# Recognition of an AraC/XylS-type domain by an antibody Fv

The starting design was an antibody Fv directed at an HTH AraC/XylS-type domain-containing protein from Bacteroidales.

Target: MSTKQLYRKIKQYLGITPVEFIRQIRLRKAAQLLEQKKFTVSEVMYMVGFSSPGYFSKCFATQFGCTPRSFLERPEC

Starting design: VH: QVQLEQSGAEVKKPGSSVKVSCKASGPTFDDYWTSWVRQAPGQGLEWMGRIMPSLGALNYAQKFQGRVTFTADKSTATSYMELRSLKSEDTAVYYCARADDYSRRNAMDVWGLGTTVTVSS VL: DIVMTQSPLSLPVIPGEPASISCRSSQSLGSPFFGQSLDWYLQKPGQSPQLLIYLVSNRASGVPDRFSGSGSGTDFTLTISRVEAEDVGVYYCLQLRGYGPGTFGGGTKLEIK

Computed backbone of the complex, before any changes:
Amino acid sequence: MSTKQLYRKIKQYLGITPVEFIRQIRLRKAAQLLEQKKFTVSEVMYMVGFSSPGYFSKCFATQFGCTPRSFLERPEC
Amino acid sequence: QVQLEQSGAEVKKPGSSVKVSCKASGPTFDDYWTSWVRQAPGQGLEWMGRIMPSLGALNYAQKFQGRVTFTADKSTATSYMELRSLKSEDTAVYYCARADDYSRRNAMDVWGLGTTVTVSS
Amino acid sequence: DIVMTQSPLSLPVIPGEPASISCRSSQSLGSPFFGQSLDWYLQKPGQSPQLLIYLVSNRASGVPDRFSGSGSGTDFTLTISRVEAEDVGVYYCLQLRGYGPGTFGGGTKLEIK
Repeated sequence: MSTKQLYRKIKQYLGITPVEFIRQIRLRKAAQLLEQKKFTVSEVMYMVGFSSPGYFSKCFATQFGCTPRSFLERPEC
Repeated sequence: QVQLEQSGAEVKKPGSSVKVSCKASGPTFDDYWTSWVRQAPGQGLEWMGRIMPSLGALNYAQKFQGRVTFTADKSTATSYMELRSLKSEDTAVYYCARADDYSRRNAMDVWGLGTTVTVSS
Repeated sequence: DIVMTQSPLSLPVIPGEPASISCRSSQSLGSPFFGQSLDWYLQKPGQSPQLLIYLVSNRASGVPDRFSGSGSGTDFTLTISRVEAEDVGVYYCLQLRGYGPGTFGGGTKLEIK
């Protein structure tokens, strides 16, 4: 299966690009790490591959309905 | 409790655009969503999307993707919904809504009174 | 998009009797990290909608305890243990799960017989 065929199948099945799919996986991992209450928001951000706090918070809120700091306080966004 | 004041009623021609404002006043919290919901005459509620003004985070309903834009001006506590390429089917009351309390931060427990937009030729 | 199917469309009731409104989602609303984002709204005649229940079962501020929400996965219920005249209006469920768009149910009109 070509890279282009894989891209098309992910978009067709999930309705998102492979980049968006990977980002969603990273953000789910971020939620897992935050839930452990062992790490700061900044530490989790770097652990899951983000380097911009604003972008991380924006993407997290877009996906989960709250910021990483808000999730750390009350996971039921 | 936060209060939401919406801009006045509008009458528009097909093909034009409308921009509805929603100004918040009173006590509030950071990282709130401003949601937009419309209701055509005699019909149910239709979720259009939402914006988090603090971060510019956006969720659009697929039906409106590409035709609606949400913006916010934090300095005036005002959010905006602009709907382009208006059709007669866009005739509706447009509501803004948001949470009043952090524990309900994804819910809509405070609503504006609505802005009637009429699209007619 | 997640489709929300409400039933019944119309619900005539006698004051003092219980009422129950069903909402079914086309996909499970469950999440391993987040609550189920299923809310209930009431729109009384001539008014803006008002929040009744959030996250399946939590009553919003000022909502009487005769209103309760229940359910999980794809099946959710709003129950009014004893209907009063002020409860007339149209009831809507809303799902707002994660990065998917929010979706309202079609509405249930509650009216007095």

All structures and effects on binding came from computer prediction, and none was confirmed by experiment. Numbering runs sequentially along each chain, not by an antibody scheme. Binder residues are marked HC (heavy chain) or LC (light chain), and unmarked residues belong to the target.

The Fv sat over the target's C-terminal helices and loops. HC Trp33 and HC Asn106 hydrogen-bonded to the backbone of Gly65, and HC Asn59 to that of Thr62. Nearby, HC Met52 rested on Ala61, and HC Leu55 on Ser57 and Lys58. LC Phe34 lay against Phe64, Phe71 and Cys77, while LC Phe33 met Gln32 and LC Tyr99 met Gln63.

## 1. HC D31E and LC L96N

The predicted grip of the HC D31E, LC L96N candidate tightened relative to the start. In CDR-H1, HC Asp31 had simply rested on Thr67. Glutamate kept that contact and added hydrogen bonds to Thr67 and Ser70, plausibly through its longer reach. HC Tyr102 and HC Arg105 each lost some packing, and LC position 96 made no steady contact either way. The pair became the working design, their contributions unseparated.

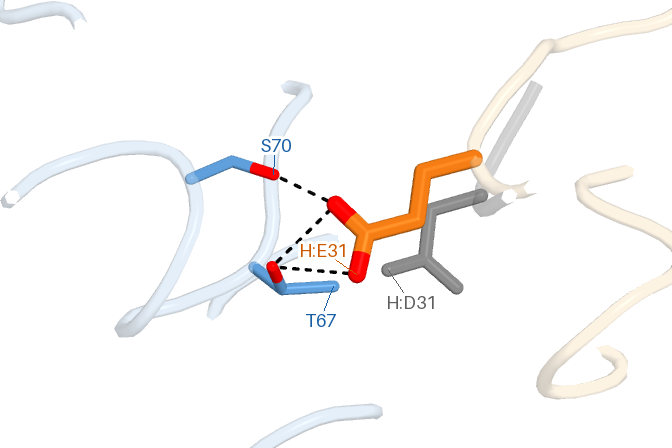
HC D31E beside Thr67 and Ser70, with the old side chain gray, the new one orange and target residues blue. Throughout, dashed lines are the polar contacts of just the one model drawn; the description keeps to bonds found in a majority of the models.

## 2. HC L55R and LC F34L

The HC L55R, LC F34L candidate was predicted to be strongly affinity-lowering, and could not be placed reliably on the target. Leucine at LC 34 may have been too small to replace a ring spanning Phe64, Phe71 and Cys77. Equally, arginine at HC 55 put a positive charge where leucine had met Ser57, next to Lys58.

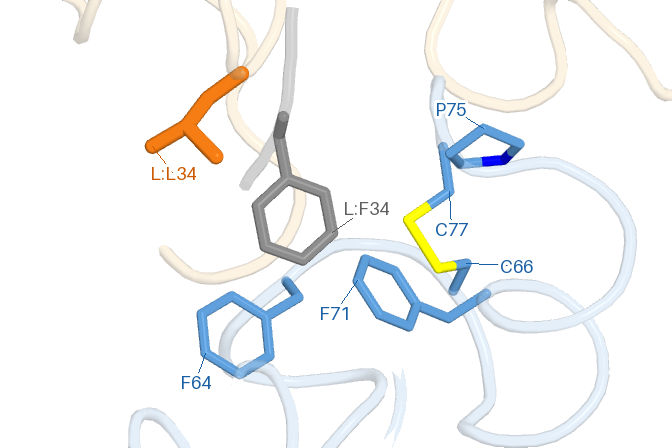
LC F34L overlaid on the earlier pose, near Phe64, Phe71 and Cys77.

## 3. LC G98N and LC Y99W

With LC G98N and LC Y99W, the modelled interface bound about as well as before. In CDR-L3, asparagine replaced a marginal glycine contact, packing on Phe64 and hydrogen-bonding to the backbones of Phe64 and Cys77. Tryptophan preserved the main-chain bond to Gln63 and leaned against that residue, while LC Phe33 reached Glu35. The added contacts brought no clear benefit, and neither mutation was kept.

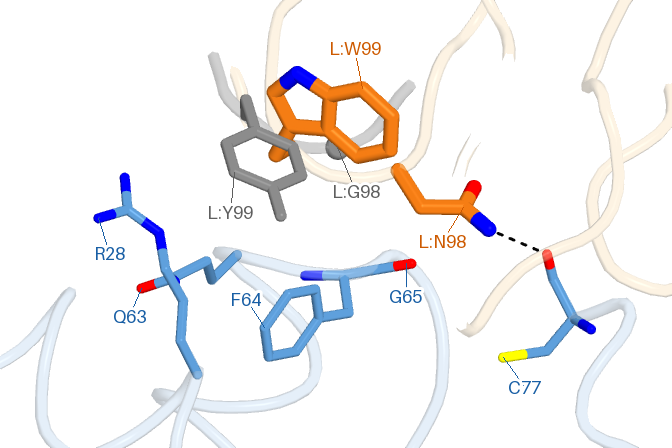
LC G98N and LC Y99W near Gln63, Phe64 and Cys77.

## 4. HC F29S

Per the model, binding after HC F29S moved neither up nor down appreciably. Neither residue at this CDR-H1 position engaged the target steadily, although LC Phe33 again picked up Glu35. The working design retained phenylalanine.

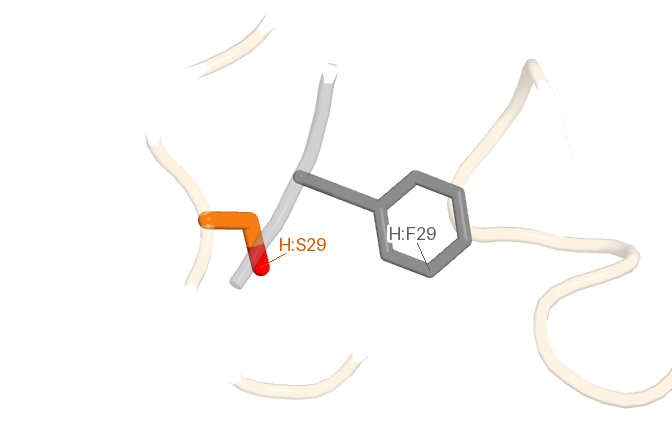
HC F29S, with no target residue near enough to be drawn.

## 5. LC G100P

LC G100P tightened the predicted grip and joined the working design. Contacts did not explain this, since neither residue touched the target steadily. Proline restricts a backbone that glycine leaves flexible, so it may have held CDR-L3 in a suitable shape.

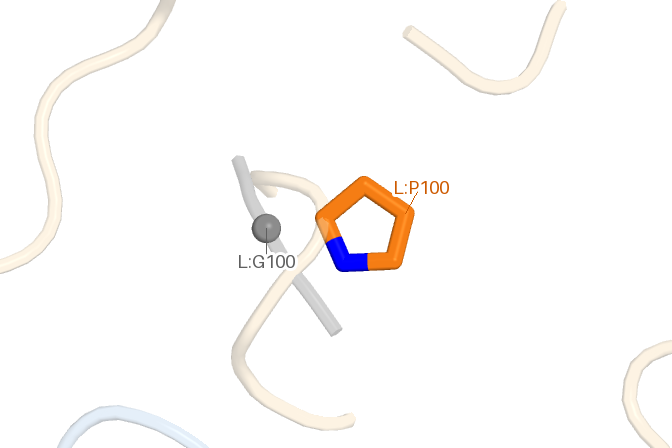
LC G100P, with no target residue within drawing distance.

## 6. HC S103Y

HC S103Y was computed to be roughly affinity-preserving. The CDR-H3 serine had only brushed Arg74, whereas tyrosine lay against it. Aromatic rings often pair well with arginine, but this contact with a probably mobile loop seemed to add little, and serine stayed.

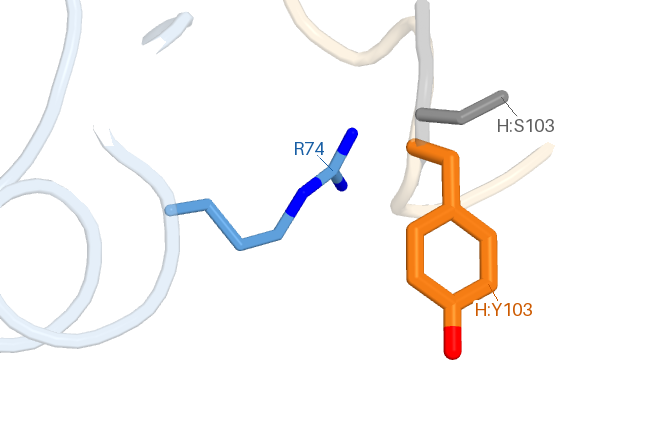
HC S103Y beside Arg74.

## 7. HC G56Y and LC Y99I

With HC G56Y and LC Y99I, the interface was predicted to bind far worse, and no dependable pose emerged. HC Gly56 had grazed Lys58, and CDR-H2 may not have accommodated a ring there. LC Tyr99 had packed on Ile16 and bonded to the Gln63 backbone, an arrangement that β-branched isoleucine might have disturbed.

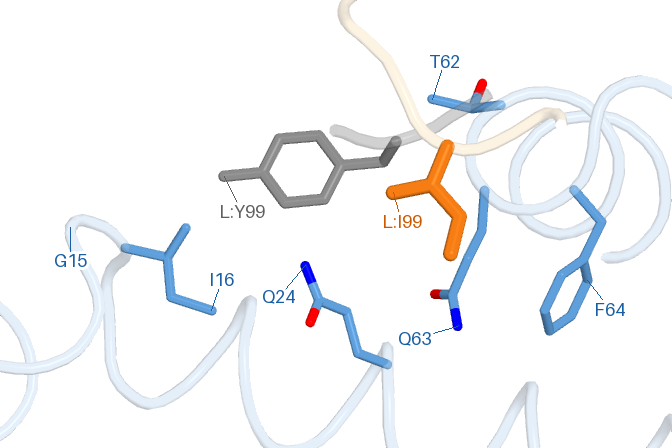
LC Y99I overlaid on the earlier pose, near Ile16, Gln24 and Gln63.

## 8. HC R105G and LC G35I

Modelled binding after HC R105G and LC G35I fell sharply, leaving the complex ill-defined. HC Arg105 had hydrogen-bonded to the Arg74 backbone and lain against Cys77, and glycine offered no side chain for either role. Isoleucine meanwhile added bulk to CDR-L1 where LC Gly35 had skimmed Glu76. Either change could have been responsible.

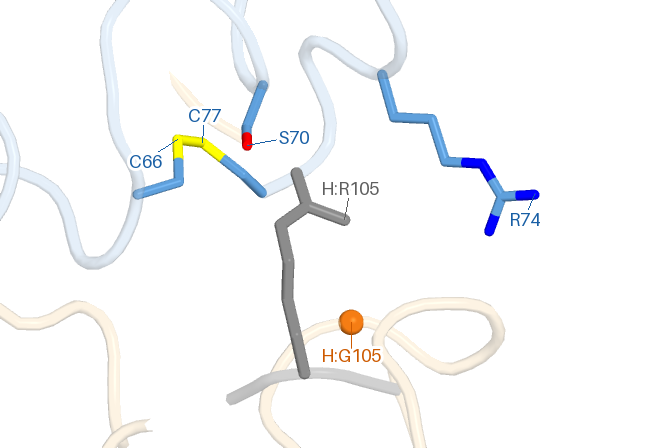
HC R105G overlaid on the earlier pose, near Cys66, Ser70, Arg74 and Cys77.

## 9. HC W33I and LC L55H

The predicted grip of the HC W33I, LC L55H candidate loosened greatly. Isoleucine still touched Gly65 but, lacking tryptophan's broad ring and NH donor, lost both Ala61 and the hydrogen bond to Gly65. HC Tyr102 also released Ser70. New contacts from HC Arg50 to Thr62 and from HC Met52 to Cys66 and Thr67 did not compensate. LC position 55 remained peripheral, making the tryptophan loss the likelier cause.

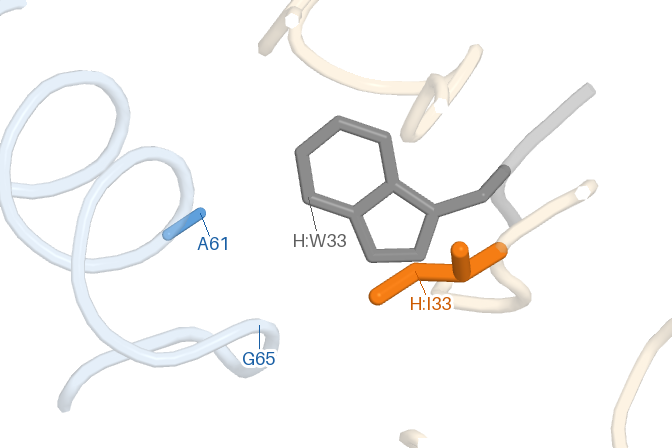
HC W33I beside Ala61 and Gly65.

## 10. HC A57E and LC G35L

The HC A57E, LC G35L candidate was predicted to be severely affinity-lowering, with no trustworthy placement. HC Ala57 had lightly touched Lys58, Ala61 and Thr62, so glutamate may have crowded that helix despite the nearby positive charge. LC Gly35 had again been exchanged for a bulky residue, hinting at a need for glycine without proving it.

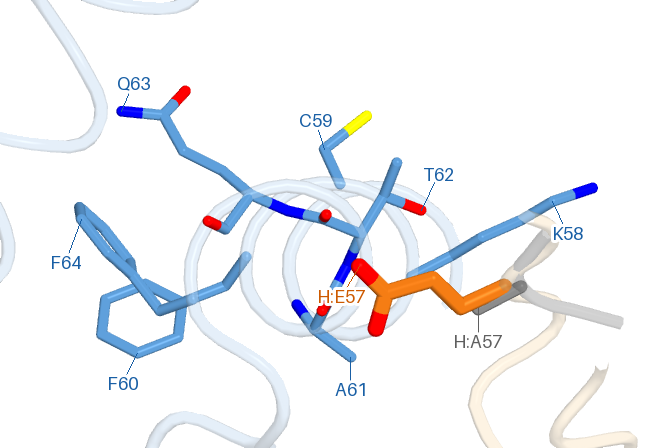
HC A57E overlaid on the earlier pose, near Lys58, Ala61 and Thr62.

## 11. HC R50Y and LC G98S

For HC R50Y with LC G98S, the computed interface bound much worse and its geometry was uncertain. HC Arg50 had only grazed Gly65, and LC Gly98 had skirted Thr62 and Gln63. Because LC 98 had accepted asparagine in candidate 3, suspicion fell mainly on the arginine replacement.

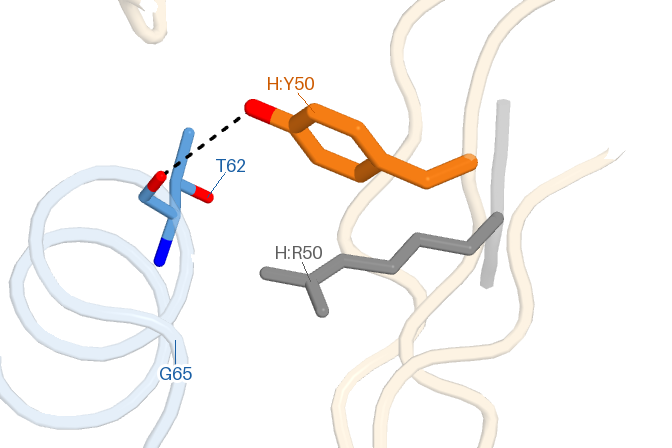
HC R50Y near Thr62 and Gly65.

## 12. HC Y102S and LC Y99L

Per the model, binding after HC Y102S and LC Y99L moved upward, and both entered the working design. Serine gave up the tyrosine's hydrogen bond to Ser70 and barely reached Arg74. Leucine traded Ile16 and the main-chain bond to Gln63 for packing on Gln24 and Gln63, while HC Leu55 lost contact with Lys58. A snugger fit against the glutamines may have outweighed these losses, but neither mutation was tested alone.

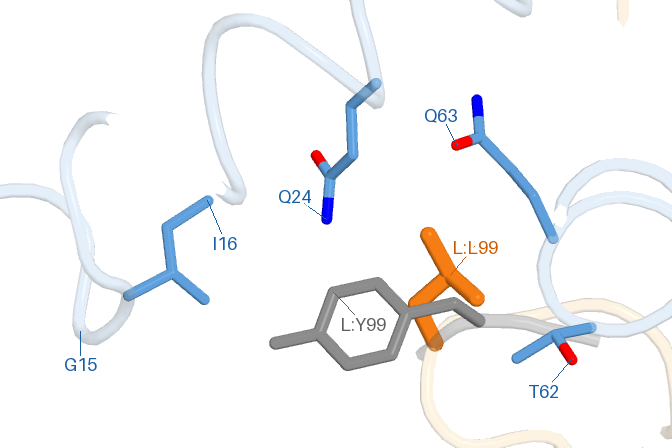
LC Y99L near Ile16, Gln24 and Gln63.

## 13. HC R50D

HC R50D alone loosened the predicted grip drastically and left no reliable pose. The arginine's faint contacts with Ala61 and Gly65 could not account for so large an effect. Its length or charge may have organized neighboring binder side chains, a role that would also fit the result with tyrosine.

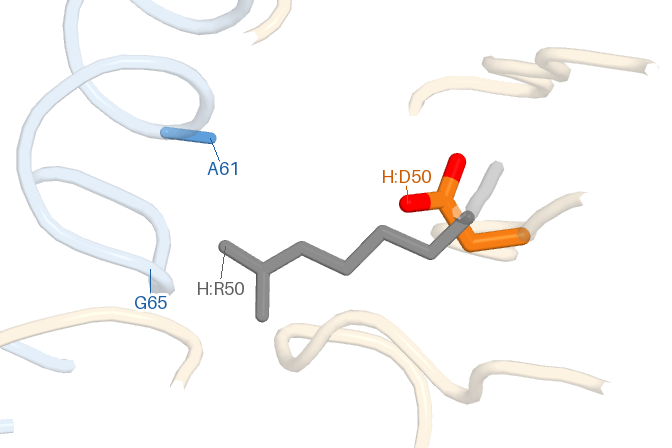
HC R50D near Ala61 and Gly65.

## 14. HC D109A and LC L99Y

The HC D109A, LC L99Y candidate was computed to be strongly affinity-lowering and lacked a settled pose. HC Asp109 had made no steady target contact but may have braced the base of CDR-H3. The reversion removed the leucine lying against Gln24 and Gln63, although tyrosine had served there earlier. The cause remained unresolved.

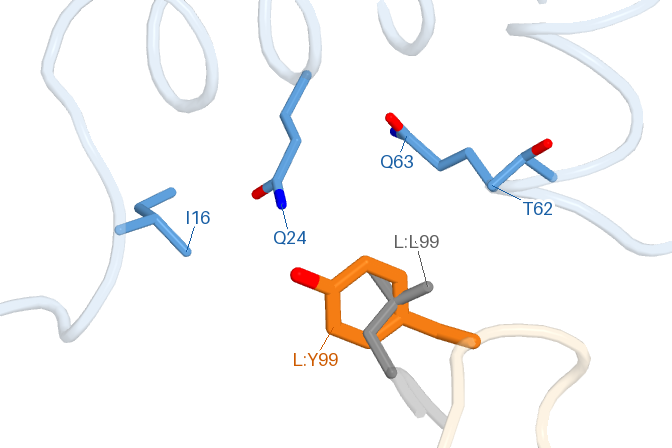
LC L99Y overlaid on the earlier pose, near Ile16, Gln24 and Gln63.

## 15. HC R50P and HC S103D

With HC R50P and HC S103D, the modelled interface bound far worse and could not be positioned with confidence. Aspartate might have complemented Arg74, which the serine had brushed, but any benefit was hidden. Losing HC Arg50 had already been damaging by itself, and proline could also have distorted its strand.

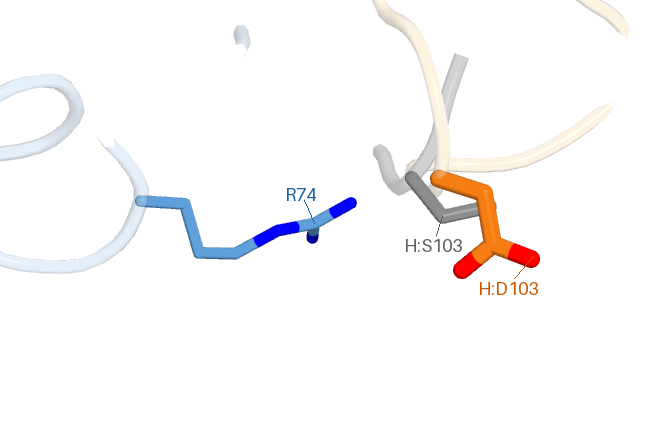
HC S103D beside Arg74.

## 16. HC M52Y and LC F34Y

Predicted binding after HC M52Y and LC F34Y dropped steeply. Tyrosine at HC 52 left Ala61 and merely grazed Thr67. At LC 34 it kept Phe64 but lost Phe71 and Cys77, suggesting that a hydroxyl suited this nonpolar patch poorly. HC Glu31 also lost Thr67, LC Arg97 lost its bond to the Phe64 backbone, and HC Arg105 approached the like-charged Arg74. The disruption could not be assigned to one mutation.

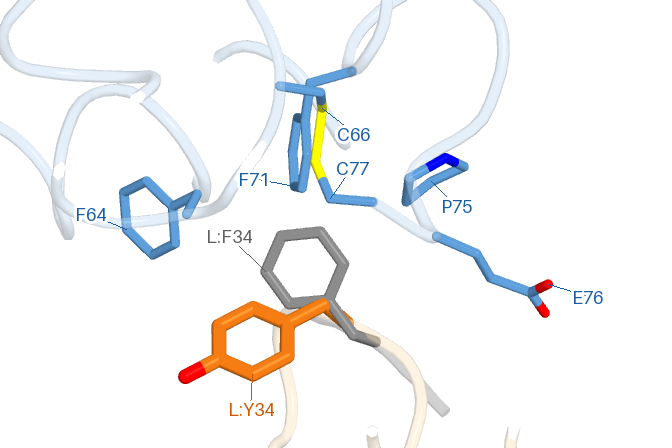
LC F34Y near Phe64, Phe71 and Cys77.

## 17. HC E31D and LC P100G

The predicted grip of the HC E31D, LC P100G candidate loosened markedly. HC Glu31 had by now added a salt bridge with Arg69 to its hydrogen bonds with Thr67 and Ser70, and the shorter aspartate kept only the packing on Thr67. LC position 100 still made no steady contact, but LC Arg97 lost its bond to Phe64, consistent with a slacker CDR-L3. Both reversions probably contributed.

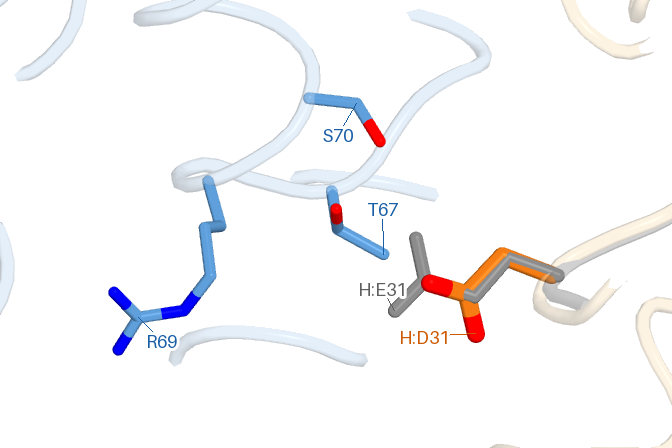
HC E31D beside Thr67, Arg69 and Ser70.

## What the target favored

Candidate 12 was the best design overall, carrying HC D31E and Y102S with LC L96N, Y99L and G100P. Its interface was modelled with confidence, and its predicted binding far exceeded that of the start.

Final design: VH: QVQLEQSGAEVKKPGSSVKVSCKASGPTFDEYWTSWVRQAPGQGLEWMGRIMPSLGALNYAQKFQGRVTFTADKSTATSYMELRSLKSEDTAVYYCARADDSSRRNAMDVWGLGTTVTVSS VL: DIVMTQSPLSLPVIPGEPASISCRSSQSLGSPFFGQSLDWYLQKPGQSPQLLIYLVSNRASGVPDRFSGSGSGTDFTLTISRVEAEDVGVYYCLQNRGLPPGTFGGGTKLEIK

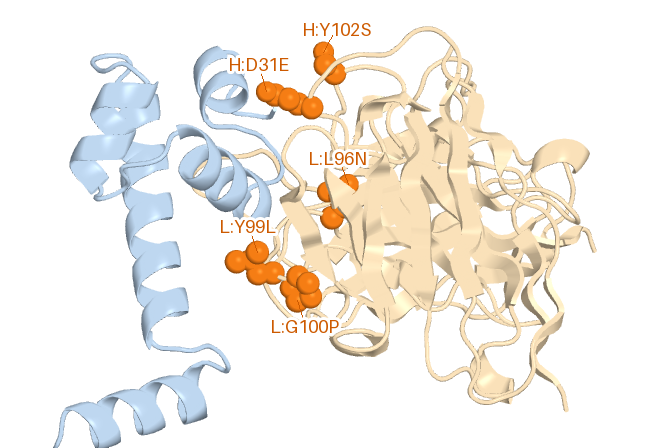
The final complex, with the target pale blue, the binder pale orange and side chains differing from the start as orange spheres.

The predictions favored hydrogen bonds to the target's exposed backbone: HC Trp33 and HC Asn106 at Gly65, HC Asn59 at Thr62, and LC Arg97 at Phe64. A long acidic side chain at HC 31 suited Thr67, Arg69 and Ser70, with HC Arg105 also bonding to Ser70 and covering Cys66.

Nonpolar groups supplied the rest. LC Phe34 covered Phe64, Phe71 and Cys77, while LC Phe33 spread across Arg28, Ala31, Gln32, Glu35 and Phe71. LC Leu99 fitted Gln24 and Gln63, HC Met52 met Ala61, and HC Leu55 met Ser57.

The predictions also favored keeping HC Arg50 and LC Pro100, despite their having little or no target contact. On weaker evidence from paired mutations, they argued against replacing HC Trp33 or LC Phe34, and against adding bulk at HC 56, HC 57 or LC 35.